# Shaping a minibinder for a bacterial MPN domain-containing protein

The target is a bacterial MPN domain-containing protein, or possibly one domain of it: MKQLLELKEPLGIIDSSSALFSKIKRMRINYSQENAIFFYLDTKNKLIKSEVLFKGGLNSCNIDPRTLFRRALKLNSNSIIFAHNHPSGDLTPSDEDCRITGRISKAGEIIGICLLDSVTFNKKEYYSFWKEVED

The starting design is a minibinder of 93 residues: SSSSRGKKKIAPKDKARLERLEKKLRTMTELEPEEMEDIVEFLQRLQGLIPKEDKDYKRVEDYLKQAIEKGPKSALAVHNLYKAILVLLRYFQ

Co-folded model of the target and the binder:
């Protein structure tokens, strides 16, 4: 199976929601379906890798923490960021989105690979679960 | 340039409680109904220290309304309480 995307450019530091969203906009994403994207970061918030780990109707069953954290451990991640889109473009989190985010957060705390943020995005905007952006 | 000090201050105990709640609610774990009522009352009291015309008053009001509508067994309700706490922490920093 072919890897989804390998970036040769400097990956940079992800220290803000806007920096994260800039990276997402450069990815080739099929917005007609839901995509669960994970960003794996080192101790200095430098991006190790980004990948679309799950596709299709996202729920607690197909967002498998074992798959995610096996990947994160193999990459020697210090922390992760979760991002997903809604095909409708609506950024409002659902109850299921919240349950998924909470489950990943709890698992990350136990394993020692913290979830820094959960973000819902579309082509133009994003919603951050744990940060308020004020302009 | 230094006039941002017009905001009311909150007691150190209240700020510490906001900080503890921010960490507790981050994982969106369901709450017991009595616990949710206590948190809502606490956040409403702090909201009352914000002028009603302030955009942050409306933000907290909206988050609390959504949380109450969803109830203590909803992860989304807990998330809305968390967002209200973030607004209050920023406002009373």
């Amino acid at each position: 199976m072919k890897q989804l995307l390998e970036l040769k450019e400097p990956l940079g530091i992800i220290d803000s929601s806007s920096a994260l969203f800039s990276k997402i906009k450069r990815m080739r994403i099929n917005y007609s379906q839901e995509n669960a994207i994970f960003f794996y970061l080192d101790t200095k918030n430098k991006l190790i890798k980004s990948e679309v780990l799950f596709k299709g109707g996202l729920n607690s069953c197909n967002i498998d923490p074992r798959t995610l954290f096996r990947r994160a451990l193999k990459l020697n991640s210090n922390s992760i960021i979760f991002a997903h889109n809604h095909p409708s473009g609506d950024l409002t989190p659902s109850d299921e989105d919240c349950r998924i985010t909470g489950r990943i957060s709890k698992a990350g705390e136990i394993i020692g690979i913290c979830l820094l943020d959960s973000v819902t995005f579309n082509k133009k905007e994003y919603y951050s679960f744990w940060k308020e952006v004020e302009d | 340039s230094s006039s941002s000090r017009g905001k009311k201050k909150i007691a150190p105990k209240d700020k510490a409680r906001l900080e503890r709640l921010e960490k507790k609610l981050r994982t969106m774990t369901e709450l017991e109904p009595e616990e949710m009522e206590d948190i809502v009352e606490f956040l409403q009291r702090l909201q009352g220290l914000i002028p009603k015309e302030d955009k942050d008053y409306k933000r907290v009001e909206d988050y609390l309304k959504q949380a109450i509508e969803k109830g203590p067994k909803s992860a989304l309700a807990v998330h809305n309480l968390y967002k209200a706490i973030l607004v209050l922490l920023r406002y009373f920093q």

The site on the target includes a helical face carrying D95, C98, R99, G102, S105, K106 and E109. Beside it, a strand and loop present the aromatic residues Y127, F129 and W130, followed by the largely charged tail K131, E132, V133, E134 and D135.

The starting binder approaches mainly with two segments: R26 to T29, where helix 1 runs into a loop, and S74 to L86, leading into and along helix 4. Every binder residue discussed is numbered 90 or below, and every target residue 92 or above.

None of these binders has been made or tested, so all structures and outcomes are computed predictions. Each mutant is built from and compared with the parent sequence, meaning the best design up to that point.

## 1. What do R26L, H79Y and Y82I do together?

This mutant is predicted to bind more weakly, and the parent sequence stays. In helix 1, leucine cannot make the hydrogen bond that R26 gives to the backbone of target L116. In helix 4, I82 only grazes target W130, where tyrosine rested against it. Y79 keeps the hydrogen bond to target Y127 and reaches P93. The losses may outweigh that gain, but no single mutation can be blamed.

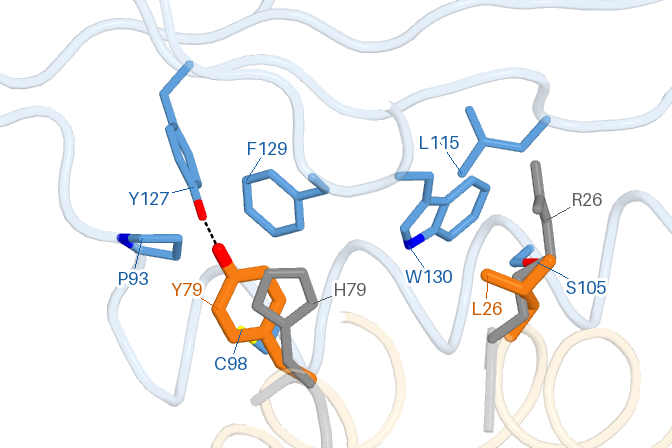
H79Y and R26L are shown with old side chains in gray, new ones in orange and target residues, including P93, Y127 and W130, in blue. These views use one predicted model apiece and draw its polar contacts as dashes; only those that persist from model to model count as bonds in the text.

## 2. How does the binder respond to H79W with K83T?

The pair is predicted to be harmless but brings no gain, so it is not kept. W79 covers more of the target, touching P93, C98, Y127 and F129, but gives up the hydrogen bond to Y127. The short T83 loses lysine's bonds to the target backbone and its salt bridge with E132. Broader aromatic packing may offset the missing polar contacts.

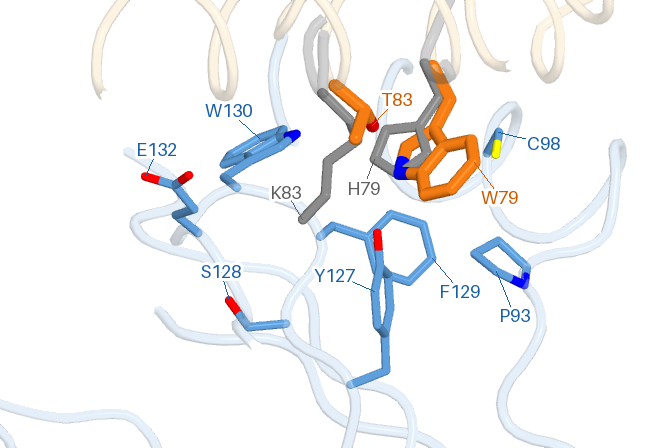
H79W and K83T appear with target P93, C98, Y127, F129 and E132.

## 3. What follows from R26V, T27Y and K83W?

Predicted binding is much weaker, and the mutant is dropped. In the parent sequence, R26 and K83 bond to the target backbone, while T27 leans on target K106. The mutant cannot be placed reliably on the target, so there are no new contacts to explain the result.

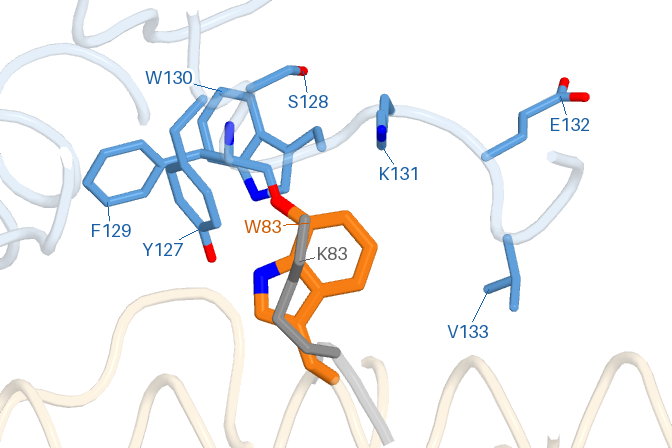
K83W is shown with the target stretch from Y127 to V133.

## 4. What happens with A75I and L76F?

These mutations are predicted to be very harmful, and neither is kept. A75 and L76 sit at the start of helix 4, where their backbone hydrogen-bonds to target D95 and both lie against C98. Larger side chains might crowd this close approach, although the modelled complex is too uncertain to show it.

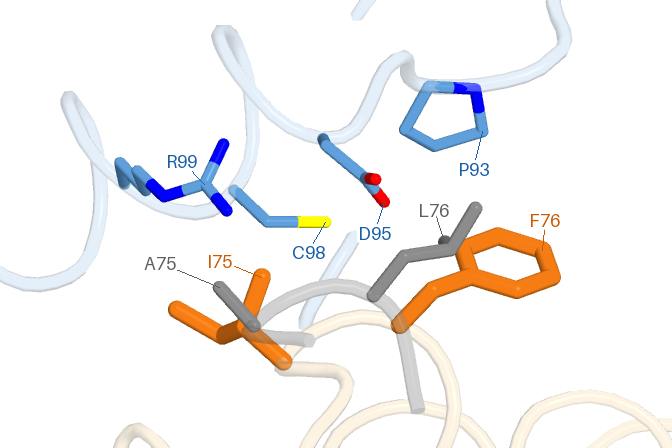
A75I and L76F are drawn with target P93, D95, C98 and R99.

## 5. How do R26V, T29Q and A75Y fare?

The combination is expected to bind more weakly and is set aside. V26 stays against target W130 but lacks arginine's bond to the L116 backbone. In the following loop, Q29 loses threonine's hydrogen bond to target K106. Y75 retains alanine's contacts and adds packing against target D95, so extra contact at one position does not ensure a better design.

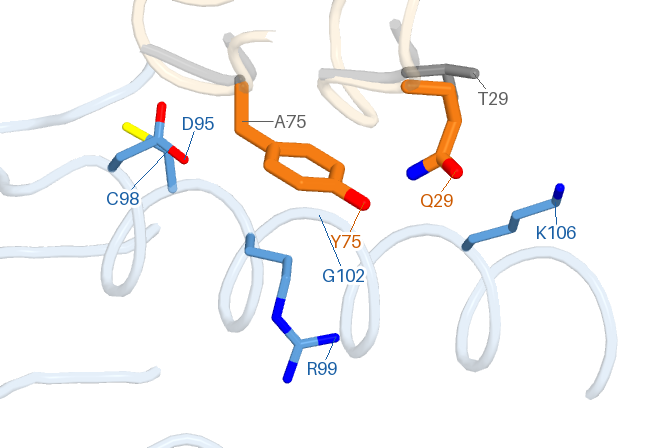
A75Y and T29Q appear with target D95, C98, R99, G102 and K106.

## 6. What is the effect of K52P with H79Y?

Weaker binding is predicted, leaving the parent sequence unchanged. Loop position 52 has no lasting contact with the target before or after. Y79 adds a hydrogen bond to the backbone of target F129, but bonds from binder R26, T29 and K83 to target W130, K106 and S128 disappear. The larger ring may displace its neighbours, or proline may alter the loop.

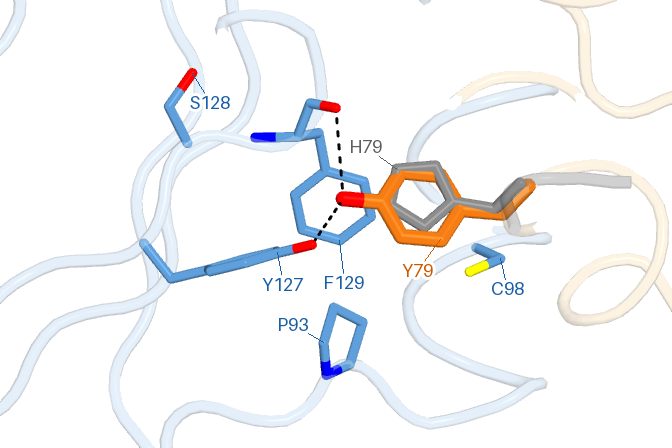
H79Y is shown among target P93, C98, Y127, S128 and F129.

## 7. What does R26Q do alone?

R26Q is predicted to be helpful, and this mutant becomes the parent sequence. Glutamine still lies against target W130, but a bond from its backbone to S105 replaces the bonds to L116 and W130. Binder T27 now reaches target S105 and E109, and T29 reaches R99, while M28 leaves C98, T101 and F129. The gain plausibly comes from the end of helix 1 settling differently against the target helix.

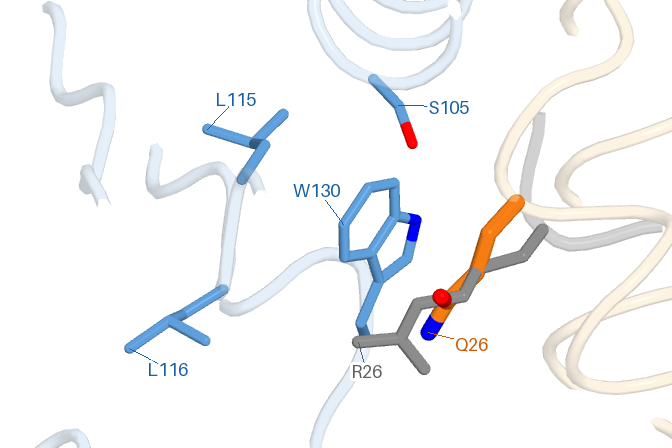
R26Q is drawn with target S105, L115, L116 and W130.

## 8. What comes of K55F and R90W?

The mutant is predicted to bind far more weakly and is discarded. In the parent sequence, K55 in helix 3 and R90 in helix 4 each form a salt bridge with target D135. Neither aromatic replacement holds a stable contact there. This suggests that the acidic end of the target favors positive partners over hydrophobic bulk.

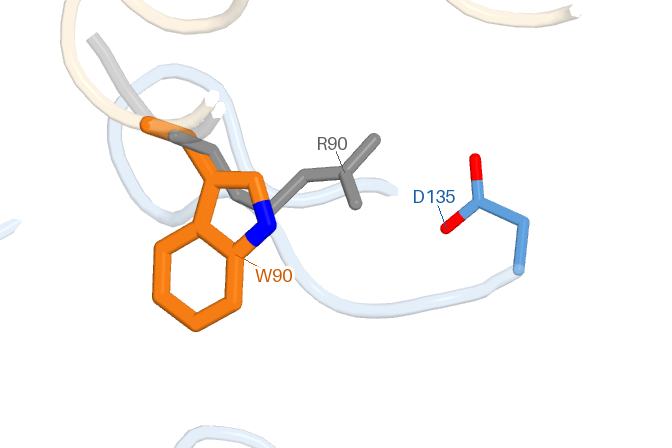
R90W is shown with target D135.

## 9. How do R59E and L86V affect binding?

Together they are predicted to be harmful, so neither is carried forward. Reversing the charge at position 59 in helix 3 removes a salt bridge with target E132. The shorter V86 in helix 4 still touches E132 but no longer reaches W130 or K131. The binder also shifts, losing the contacts with target S105 and E109 that came with R26Q.

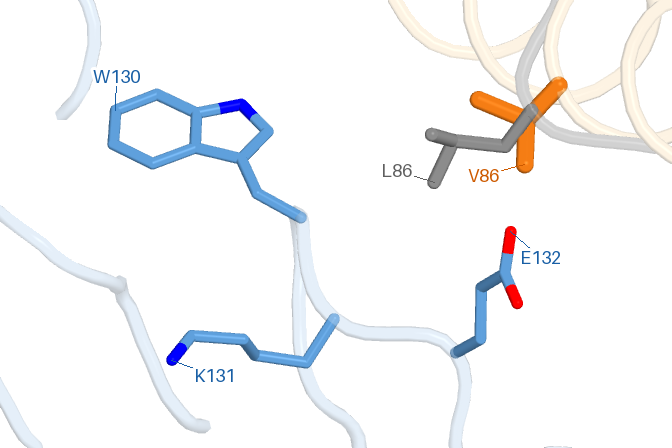
L86V appears with target W130, K131 and E132.

## 10. What happens when T29V, L76V and H79R are combined?

Computed binding becomes much weaker, and the parent sequence stands. V76 loses the backbone bond to target D95 and touches T92 instead. R79 remains against target C98 and F129 but loses histidine's packing and hydrogen bond with Y127. V29 trades target G102 for C98. With several anchoring points disturbed at once, their separate costs are unknown.

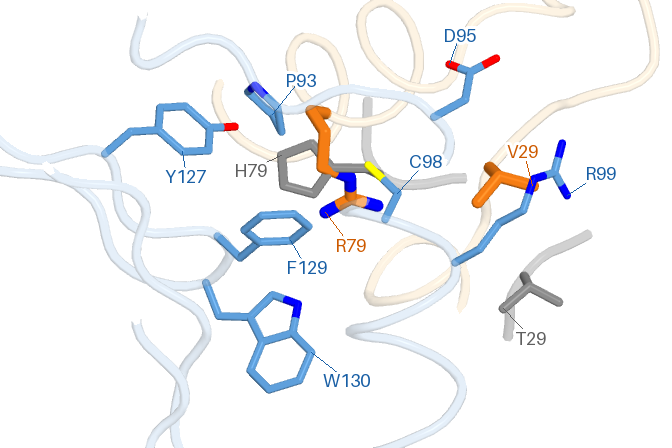
H79R and T29V are drawn with target D95, C98, R99, Y127 and F129.

## 11. What does A75R do on its own?

This single mutation is predicted to be very harmful and is not kept. The backbone bond to target D95 survives, but a long, positive side chain now lies near the positive target R99. Binder Q26 and T27 also lose contacts with target S105 and K106. Repulsion may contribute, though the uncharged replacements in mutants 4 and 5 suggest that size matters too.

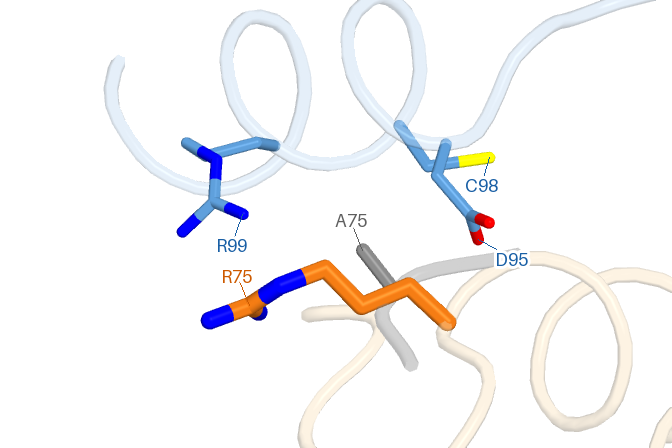
A75R is shown beside target D95, C98 and R99.

## 12. How does Q26E compare with the parent sequence?

It is predicted to bind much more weakly, so glutamine stays. Glutamate has nearly the same shape and still rests on target W130, but the backbone bond to S105 goes. Binder T27 loses target S105 and E109, and T29 loses G102. Since size hardly changes, the negative charge is the likely cause, perhaps because target E109 is nearby.

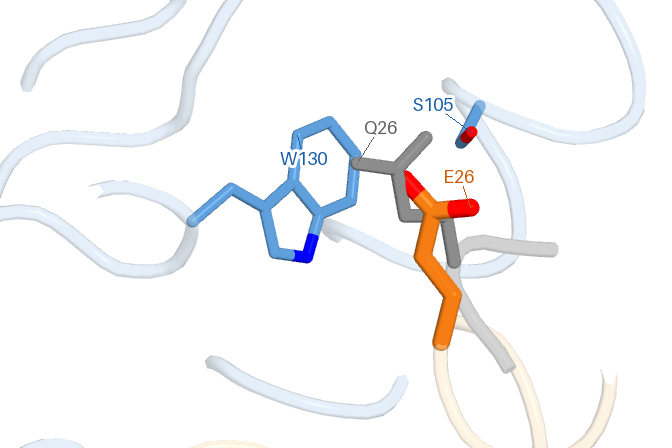
Q26E appears with target S105 and W130.

## 13. What results from Q26R, Y82N and L86V?

Tighter binding is predicted, making this the new parent sequence. The restored R26 keeps the backbone bond to target S105 and the contact with W130, despite lying near the positive K131. In helix 4, N82 gives up tyrosine's bond to the W130 backbone and only brushes that residue. V86 touches target V133 in place of W130, K131 and E132. These contacts do not readily explain the gain, and no mutation can be credited alone.

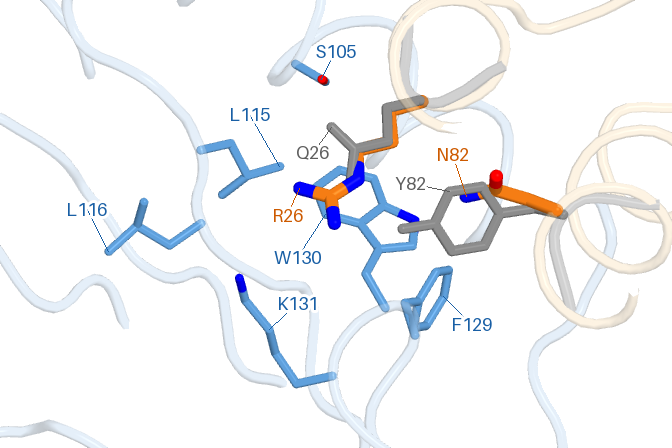
Q26R and Y82N are shown with target S105, L116, W130 and K131.

## 14. What do A75N and L76F change?

The pair is predicted to be strongly harmful and is dropped. N75 adds a hydrogen bond to target D95, while F76 loses leucine's packing against that residue. Both keep their backbone bonds to D95. As in mutant 4, enlarging the start of helix 4 seems unfavorable, although the two mutants share L76F and cannot separate the positions.

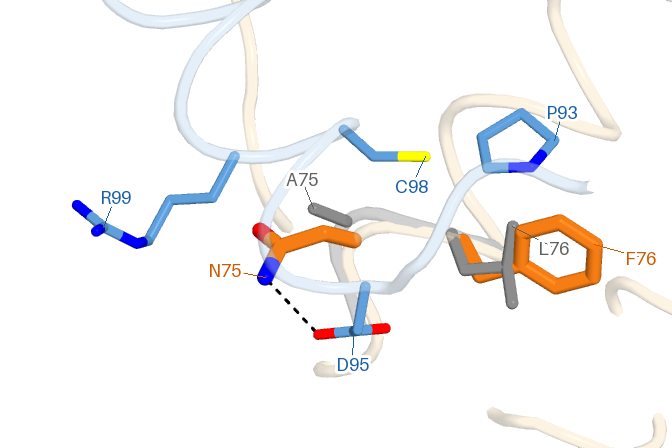
A75N and L76F appear with target P93, D95, C98 and R99.

## 15. Where do K83R and V86L lead?

This mutant is predicted to bind more tightly and takes over as the parent sequence. K83 bonded to the backbone of target S128 and E132. Arginine keeps those bonds, adds others to Y127 and the F129 backbone, lies against Y127 and V133, and forms a salt bridge with E134. Its broad guanidinium group is well suited to bonding in several directions. The restored L86 regains target W130 while keeping V133, so either mutation or both may supply the gain.

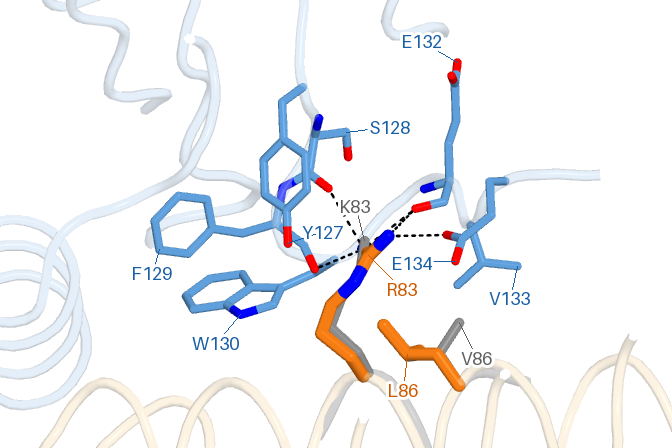
K83R and V86L are drawn with target Y127, S128, F129, W130, V133 and E134.

## 16. Does T27R make a difference?

Predicted binding is about the same, and threonine is retained. At the end of helix 1, arginine keeps contact with target K106 and E109 but loses S105. It forms no salt bridge with E109, and the positive K106 may cancel any attraction.

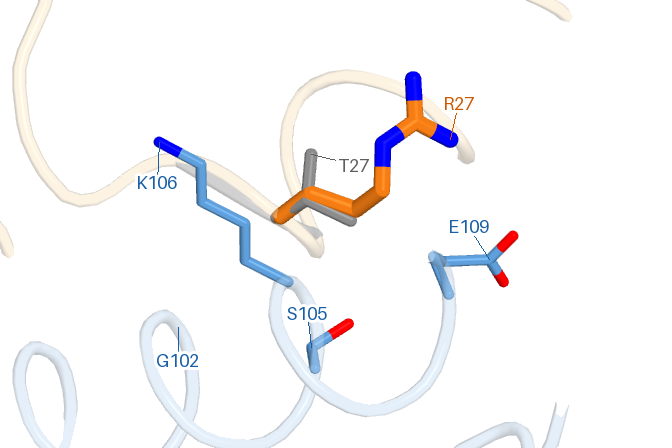
T27R is shown with target G102, S105, K106 and E109.

## 17. How does T29N with R83H turn out?

The mutations are predicted to be harmful together, and neither is adopted. H83 keeps bonds to target Y127 and the F129 backbone but no longer reaches S128, E132, V133 or E134. Binder Y63 loses target E134 as well. N29 gains a bond to the backbone of target R99 while leaving G102. The thinner network around the target's tail is a plausible cause, though T29N may contribute.

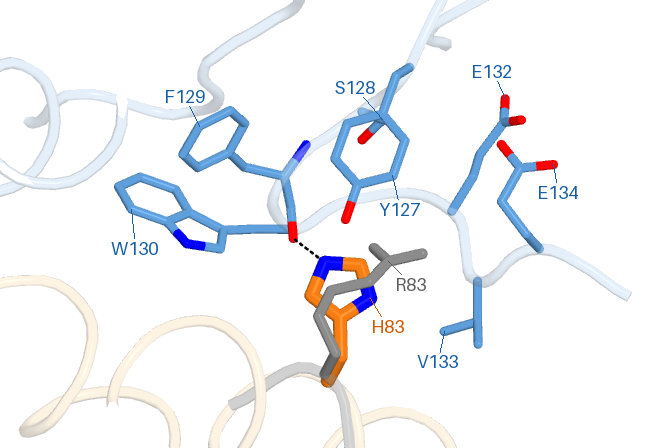
R83H appears with target Y127, S128, F129, E132, V133 and E134.

## 18. What is the effect of K73Q?

K73Q is predicted to be harmless, with no advantage, so the parent sequence keeps lysine. This position lies in the loop before helix 4, and either side chain only skims target R99. Its charge probably matters little at the edge of the interface.

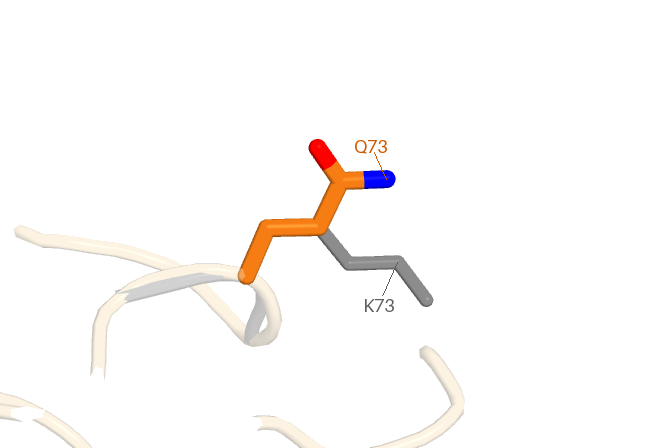
K73Q is shown with no target residue near enough to draw.

## 19. What do A75W and L86I do together?

Much weaker binding is predicted, and the mutant is set aside. W75 extends to target G102 but loses the backbone bond to D95, as though its bulk pushes helix 4 away. I86 keeps target W130 but loses V133, and binder R90 loses its bond to the V133 backbone. Both ends of the contact along helix 4 are affected.

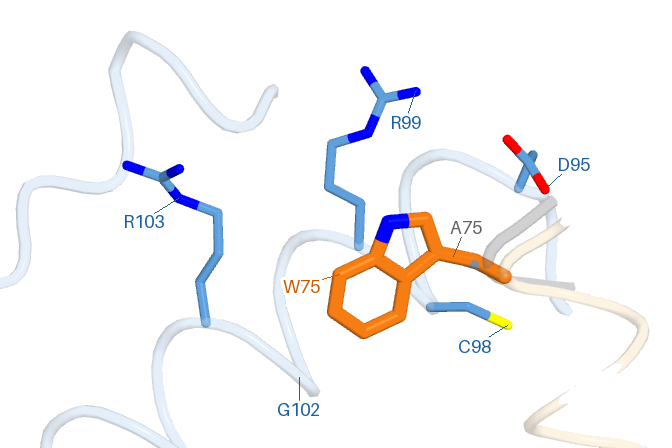
A75W is drawn with target D95, C98, R99, G102 and R103.

## The resulting design

The best design overall is mutant 15: SSSSRGKKKIAPKDKARLERLEKKLRTMTELEPEEMEDIVEFLQRLQGLIPKEDKDYKRVEDYLKQAIEKGPKSALAVHNLNRAILVLLRYFQ

It is predicted to bind far more tightly than the starting design, and its interface is modelled with confidence. It descends through mutants 7 and 13, but positions 26 and 86 return to their original residues, leaving only Y82N and K83R as differences from the start.

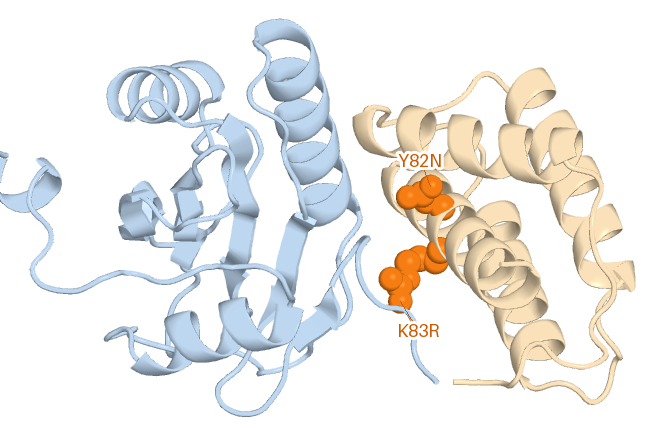
The whole final complex shows the target in pale blue and the binder in pale orange, with side chains that differ from the start as orange spheres.

## What this target wants from a binder

The predictions favor a close fit between the start of helix 4 and target D95, with hydrogen bonds from binder S74 and the backbone of A75 and L76. They favor a small residue at position 75: every mutant that enlarges it fares worse, although only A75R is tried alone. Leucine remains the best-supported choice at 76. At 79, histidine combines packing against target C98 and F129 with a bond to Y127, and tryptophan is tolerated alongside K83T.

Around the target's tail, the predictions favor long, positive side chains. Binder R83 ties together target Y127, the nearby backbone and E134, while binder R59, Y63 and R90 engage E134 and D135. Binder L86 and V87 add hydrophobic contact with target V133, and L86 also meets W130. Position 82 need not be aromatic. Mutants that remove positive charge from 55, 59 or 90 are predicted to bind more weakly, though each carries a second mutation.

At the end of helix 1, glutamine or arginine at 26 can rest on target W130 while the backbone bonds to S105, and threonines at 27 and 29 fit the target helix. The clearest things to avoid, each predicted to be very harmful alone, are glutamate at binder position 26 and arginine at 75.